Scientist: The target is an Ig-like domain of rat MAM domain-containing glycosylphosphatidylinositol anchor protein 2: PSIKLLVDDPIVVNPGEAITLVCVTTGGEPMPSLTWVRSFGTLPEKIVLNGGTLTIPAITSDDAGTYSCIANNNVGNPAKKSTNIIV

The starting binder is a nanobody, numbered sequentially along its chain: QVQLQESGGGLVQAGGSLRLSCTYSGQTSSILFIGWFRQAPGKERETVATILISDGIAQYADAVKGRFTISRDNAKDTVYLEMNSLKPEDTAVYYCASTNKSERLGVFSNWGQGTQVTVSS

Modelled complex:
Amino acid sequence: PSIKLLVDDPIVVNPGEAITLVCVTTGGEPMPSLTWVRSFGTLPEKIVLNGGTLTIPAITSDDAGTYSCIANNNVGNPAKKSTNIIV
Amino acid sequence: QVQLQESGGGLVQAGGSLRLSCTYSGQTSSILFIGWFRQAPGKERETVATILISDGIAQYADAVKGRFTISRDNAKDTVYLEMNSLKPEDTAVYYCASTNKSERLGVFSNWGQGTQVTVSS
């Protein structure tokens, strides 16, 4: 599968700002499922995650780091693209 | 620049319903997402719902799933939040905010002034 991130890399934000990370499929059959993961640690509990969209309502320095979108349709290797949040 | 204006807040009894409106203006073709956020006194701001303006795909916080519906009317440049089965814990100032396709991509950079929703028991 193939994917595209609709966000900056890095994403530079001030504490307290709201952000959304958006991942869309650009190819792959069958249509892949999308999810977000964090390279170090777990996703904050207060986020809203739905498929390729992850929303953080009020960012803190604890939310900084690398976030990756993973697309998998069980055909070949999963696709992965990452972005960094800098607070 | 995009301007956002909320309306529809008020006082309602528990179990009641309200519909919030977020009317956007200015450079509206640059909007990617509209989101509803809320903040109660002494609490951190939380996400309520977001909607992708181009196709209407929505997401909801777990606390509001099944009770709240976000929708759009692109002809009126308005996003709605239908709130049903309201609970006292839904009491907060509700804000709409938008992201931009070309500046600080992914950041909700345009915010309304907020509308108060108060749910009494």

Where do they meet?

Colleague: On target strands carrying A18, I19, T20, V22, T53 and T55, and loops carrying L6 to D8, G16, E17 and P57. The binder uses its CDRs, especially CDR3, and a framework face. Every structure and outcome here is a computed prediction, with nothing measured.

Scientist: In CDR3, L105 touches target L6 and V7 and hydrogen-bonds to D8 through its backbone, while V107 touches target I19. I'm curious whether L105R with V107I gives firmer predicted binding.

Colleague: Yes, firmer, so this candidate becomes the incumbent, the design to beat. R105 adds a salt bridge to target D8 and a hydrogen bond to V7's backbone, and I107 meets target I11 and V13. Charge pairing and nonpolar contact could both contribute.

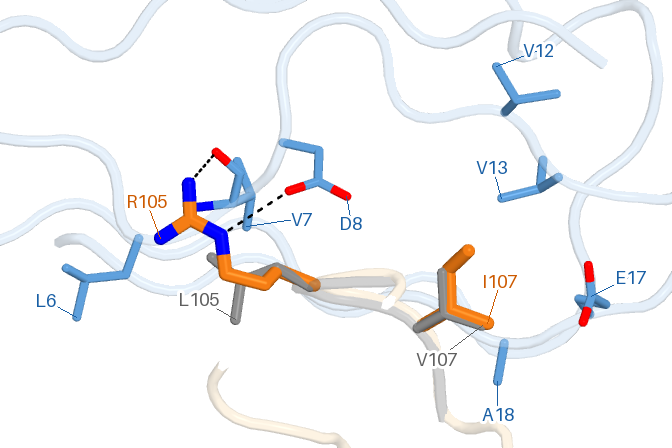
L105R and V107I near target V7, D8 and V13, with old side chains gray, new ones orange and target residues blue. The close-ups each come from a single predicted structure, whose polar contacts are dashed; only those that persist from model to model count as bonds in the text.

Scientist: Binder R104 forms a salt bridge with target E17. Would R104Y hurt the modelled grip?

Colleague: Yes, greatly, and the candidate has no reliable placement on the target. Tyrosine cannot supply the positive charge, which may be why.

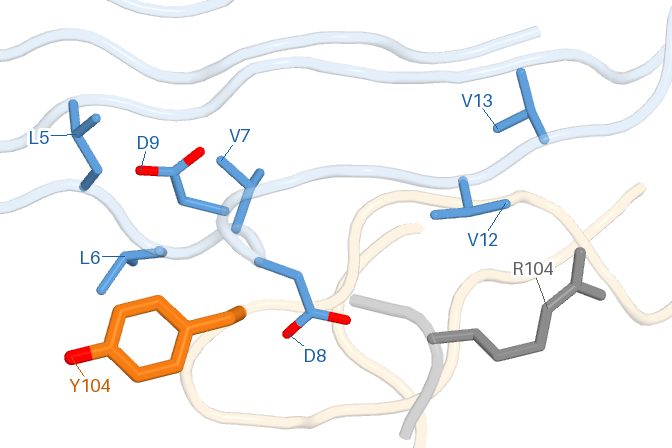
R104Y overlaid on the earlier pose, near target L5 to D9.

Scientist: Binder R105 pairs with target D8, and I107 contacts I11 and V13. Does predicted binding rise after R105L with I107E?

Colleague: No, it falls steeply, and the binding position becomes uncertain. Losing a salt bridge and putting a charge among nonpolar residues are both plausible causes.

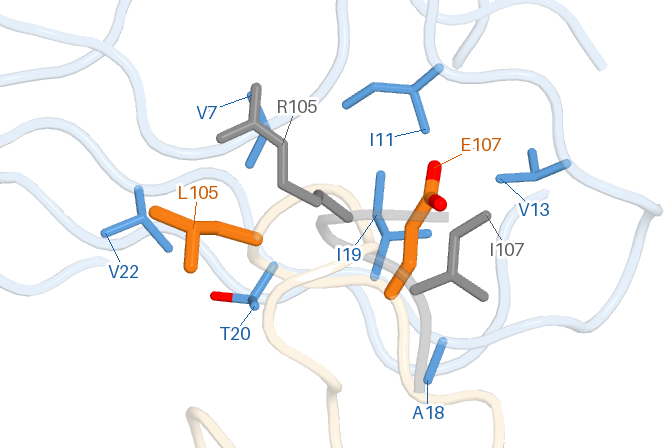
R105L and I107E overlaid on the earlier pose, near target V7, I11 and V13.

Scientist: CDR1's F33 touches target T20, V22 and T53. CDR3's F108 covers target A18 to T20, with a backbone hydrogen bond to A18. Is the target held more firmly in the prediction with F33W and F108S?

Colleague: No, far less firmly, with no dependable arrangement. Tryptophan may crowd its site, or serine may leave too little nonpolar contact; the pair doesn't tell us which.

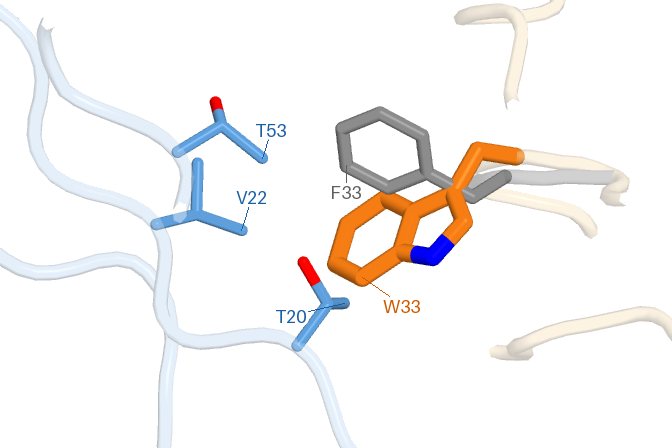
F33W overlaid on the earlier pose, near target T20, V22 and T53.

Scientist: CDR2's A58 only grazes target N50, and R104 pairs with target E17. Would A58R with R104L weaken predicted binding?

Colleague: Yes. R58's backbone bonds to target N50, and L104 meets target D8 instead of E17. Binder Q59 gains target V48 and R105 gains I11, but R105 loses V7 and binder T47 loses T55. The missing salt bridge may let the interface shift, though A58R could share the blame.

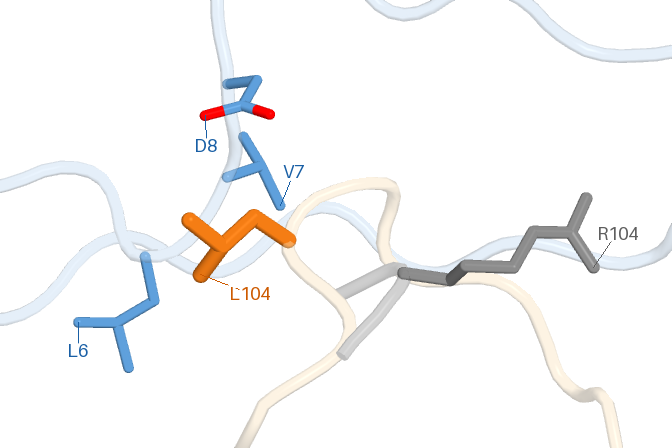
R104L near target L6, V7 and D8, with the old binder overlaid on the new pose.

Scientist: Binder F33 lies against target T20, V22 and T53, while S102 has no lasting contact. Does computed binding rise after F33A with S102R?

Colleague: No, it stays about flat, so the incumbent remains. Neither new residue holds a contact, but binder L32, T50 and L52 now reach target L6, T55 and V22, respectively. These neighbours may compensate for the missing ring.

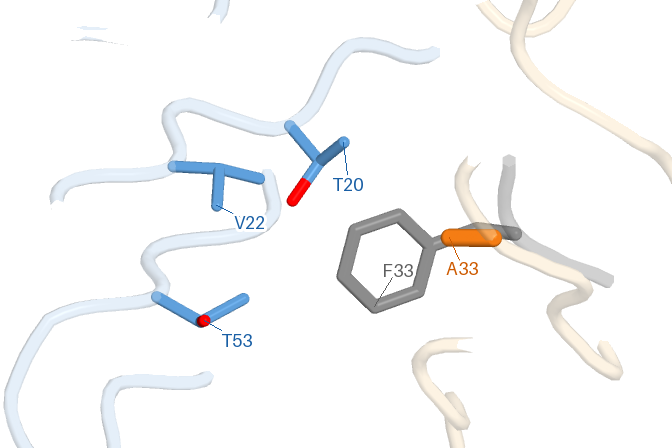
F33A near target T20, V22 and T53.

Scientist: In the incumbent, CDR2's L52 makes no consistent contact. I'm curious whether L52F firms up the predicted hold.

Colleague: It does, and the change is carried forward. F52 reaches target V22, and binder R105 gains a backbone-to-backbone hydrogen bond with target D8. The ring seems to span a gap to a nonpolar partner.

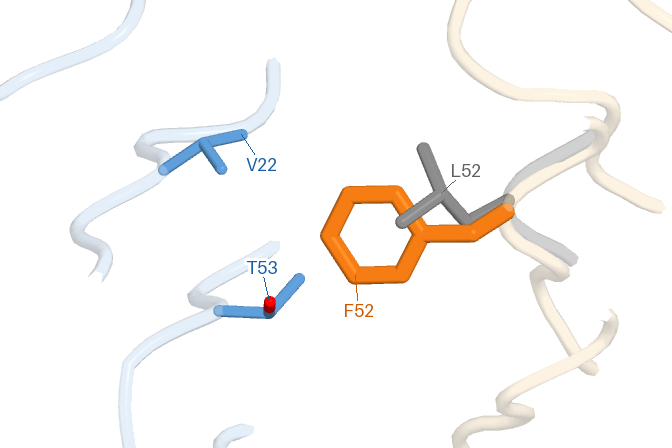
L52F near target V22 and T53.

Scientist: Binder F108 covers target A18, I19 and T20 and bonds to A18's backbone. Would F108W hurt the expected grip?

Colleague: No, it should hold about steady. Tryptophan keeps those contacts and adds a hydrogen bond to T20, without evident benefit. Either ring apparently suits this surface, and F108 stays.

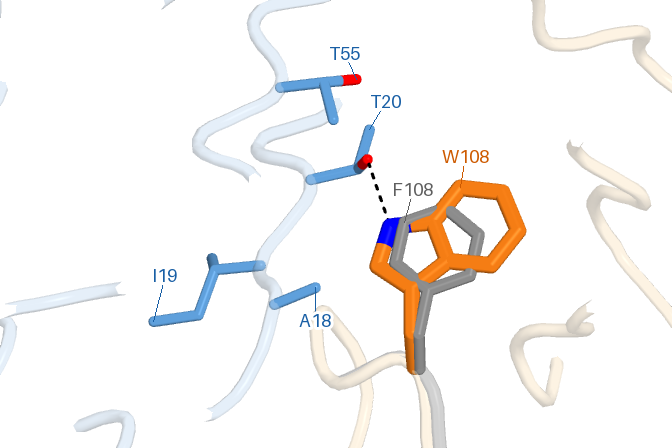
F108W near target A18, I19, T20 and T55.

Scientist: Binder R105 lies along target L6 to D8, with hydrogen bonds and the D8 salt bridge. Does predicted binding rise after R105S?

Colleague: No, it drops sharply, and the candidate's placement is doubtful. Serine lacks both arginine's reach and its charge, and either could matter.

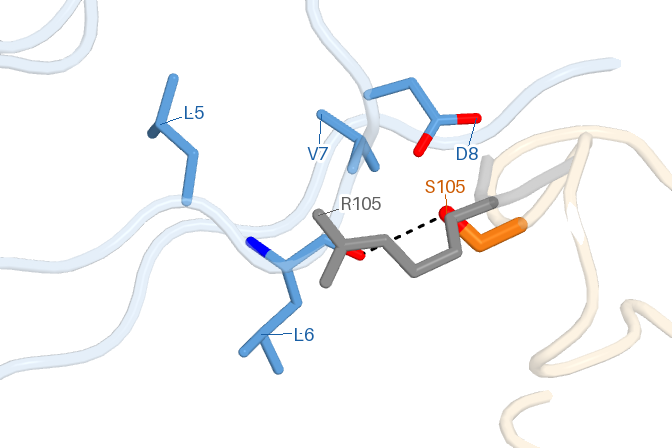
R105S near target L5 to D8.

Scientist: Starting from those same R105 contacts, does R105M give a firmer modelled hold?

Colleague: No, a much weaker one. Methionine still touches target L6 and V7, and its backbone bonds to D8, but the salt bridge and the bond to V7 disappear. Binder I107 gains target I19, while F52 loses V22. Length alone seems insufficient, which points to arginine's charged, hydrogen-bonding tip.

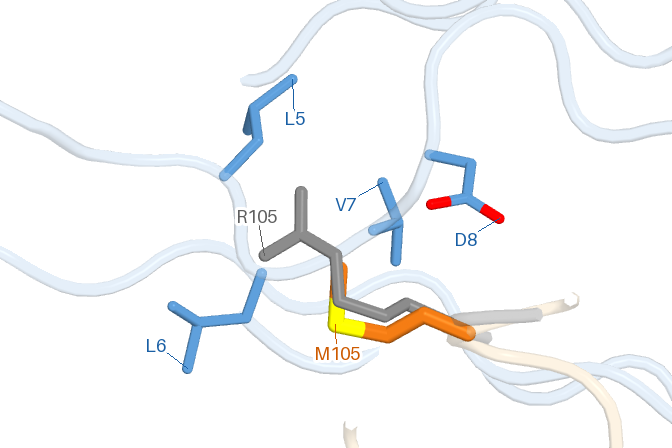
R105M near target L5 to D8.

Scientist: Binder F33 still touches target T20, V22 and T53. Would F33L hurt predicted binding?

Colleague: No, it would improve it greatly, making this the incumbent. L33 touches only T20, so added contact doesn't explain the gain. Perhaps leucine fits more easily than a ring now that binder F52 covers V22, while retaining a contact that alanine lacks.

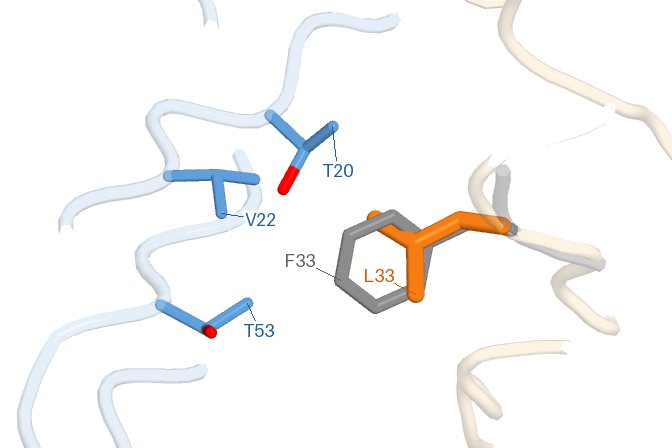
F33L near target T20, V22 and T53.

Scientist: CDR3's E103 has no persistent target contact. Does computed binding rise after E103R?

Colleague: No, it stays roughly level, and the change is dropped. Arginine finds no partner either, which probably explains why reversing the charge matters so little.

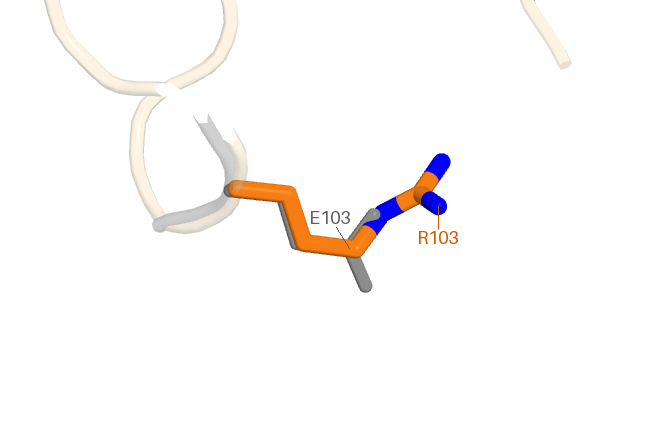
E103R, with no target residue close enough to draw.

Scientist: Binder K101 also makes no regular contact. I'm curious whether K101R leaves the target more firmly bound in the prediction.

Colleague: No, about as firmly, so K101 stays. The change preserves the charge, and the side chain remains clear of the target.

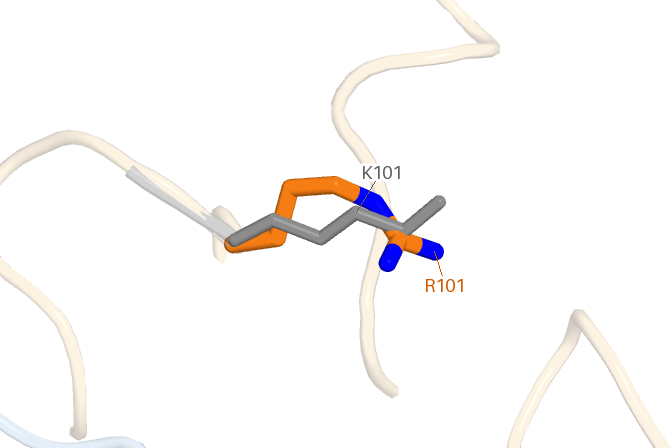
K101R, with no target residue nearby.

Scientist: Binder F52 rests against target V22. Would F52W hurt the modelled grip?

Colleague: Yes, severely, although tryptophan touches target L6 and V24 as well as V22. The contacts don't explain the loss. Possibly the larger ring fits awkwardly where phenylalanine just fills the space.

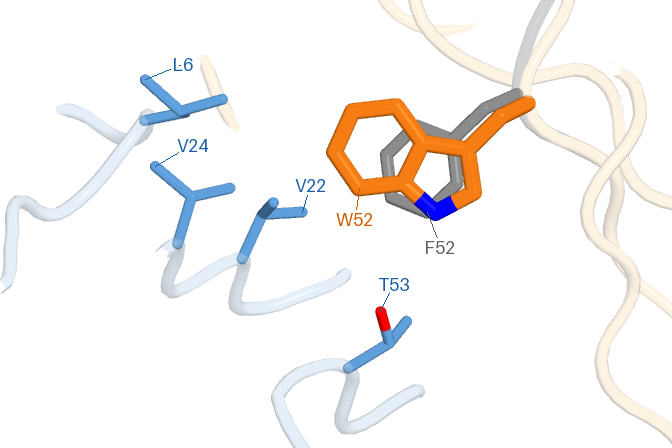
F52W near target L6, V22, V24 and T53.

Scientist: CDR1's T28 has no sustained contact. Does predicted binding rise after T28I?

Colleague: No, it is essentially flat, and the incumbent stands. Isoleucine also stays off the target, so its nonpolar surface presumably has nothing to offer.

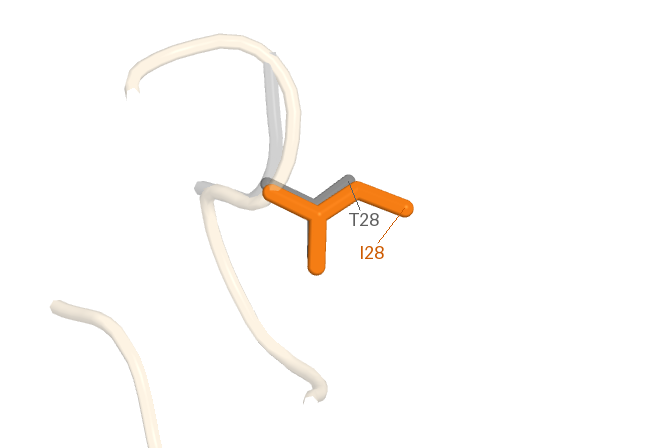
T28I, with no target residue within drawing range.

Scientist: CDR3's T99 just brushes target T20, and K101 has no stable partner. Do T99V and K101R together give firmer predicted binding?

Colleague: No, far weaker, with no trustworthy placement. K101R alone makes little difference, so T99V is the likely cause. Valine has a similar shape but lacks the hydroxyl, which might help support CDR3's conformation.

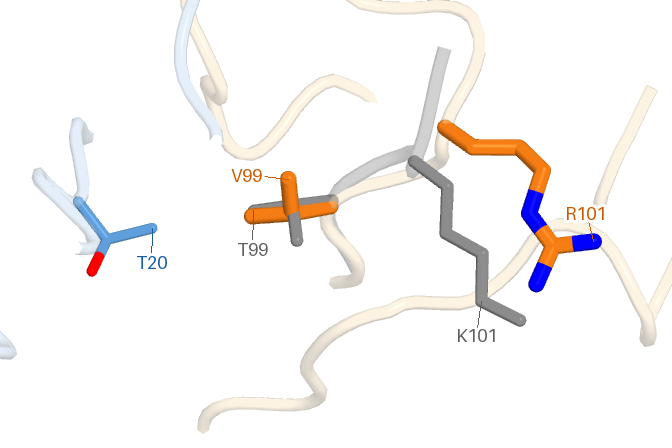
T99V and K101R overlaid on the earlier pose, near target T20.

Scientist: Which design is best overall?

Colleague: The one carrying F33L, L52F, L105R and V107I. Its predicted binding is far better than the start's, and its interface is modelled with confidence: QVQLQESGGGLVQAGGSLRLSCTYSGQTSSILLIGWFRQAPGKERETVATIFISDGIAQYADAVKGRFTISRDNAKDTVYLEMNSLKPEDTAVYYCASTNKSERRGIFSNWGQGTQVTVSS

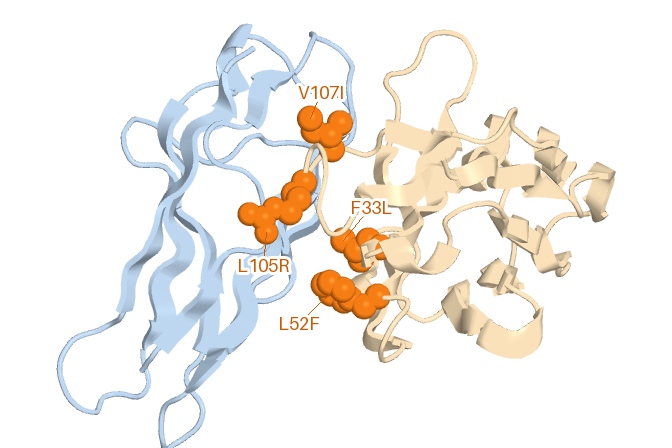
The whole final complex, with the target pale blue, the binder pale orange and side chains that differ from the start as orange spheres.

Scientist: What does this target want from a binder?

Colleague: The predictions favor arginines at binder positions 104 and 105, paired with target E17 and D8. Beside them, G106 and F108 bond backbone to backbone with target T20 and A18. Position 108 suits either aromatic ring tried, and nonpolar I107 sits against target I11 and V13. Size also appears to matter, with leucine preferred at 33 against target T20 and phenylalanine at 52 against V22.

Binder F37, R45, T47, Q59 and W111 complete the interface, though no change tests them. The predictions argue against uncharged residues at 104 or 105, tryptophan at 52 and probably valine at 99. They show little to gain from the changes tried at 28, 101 and 103, which make no steady contact with the target.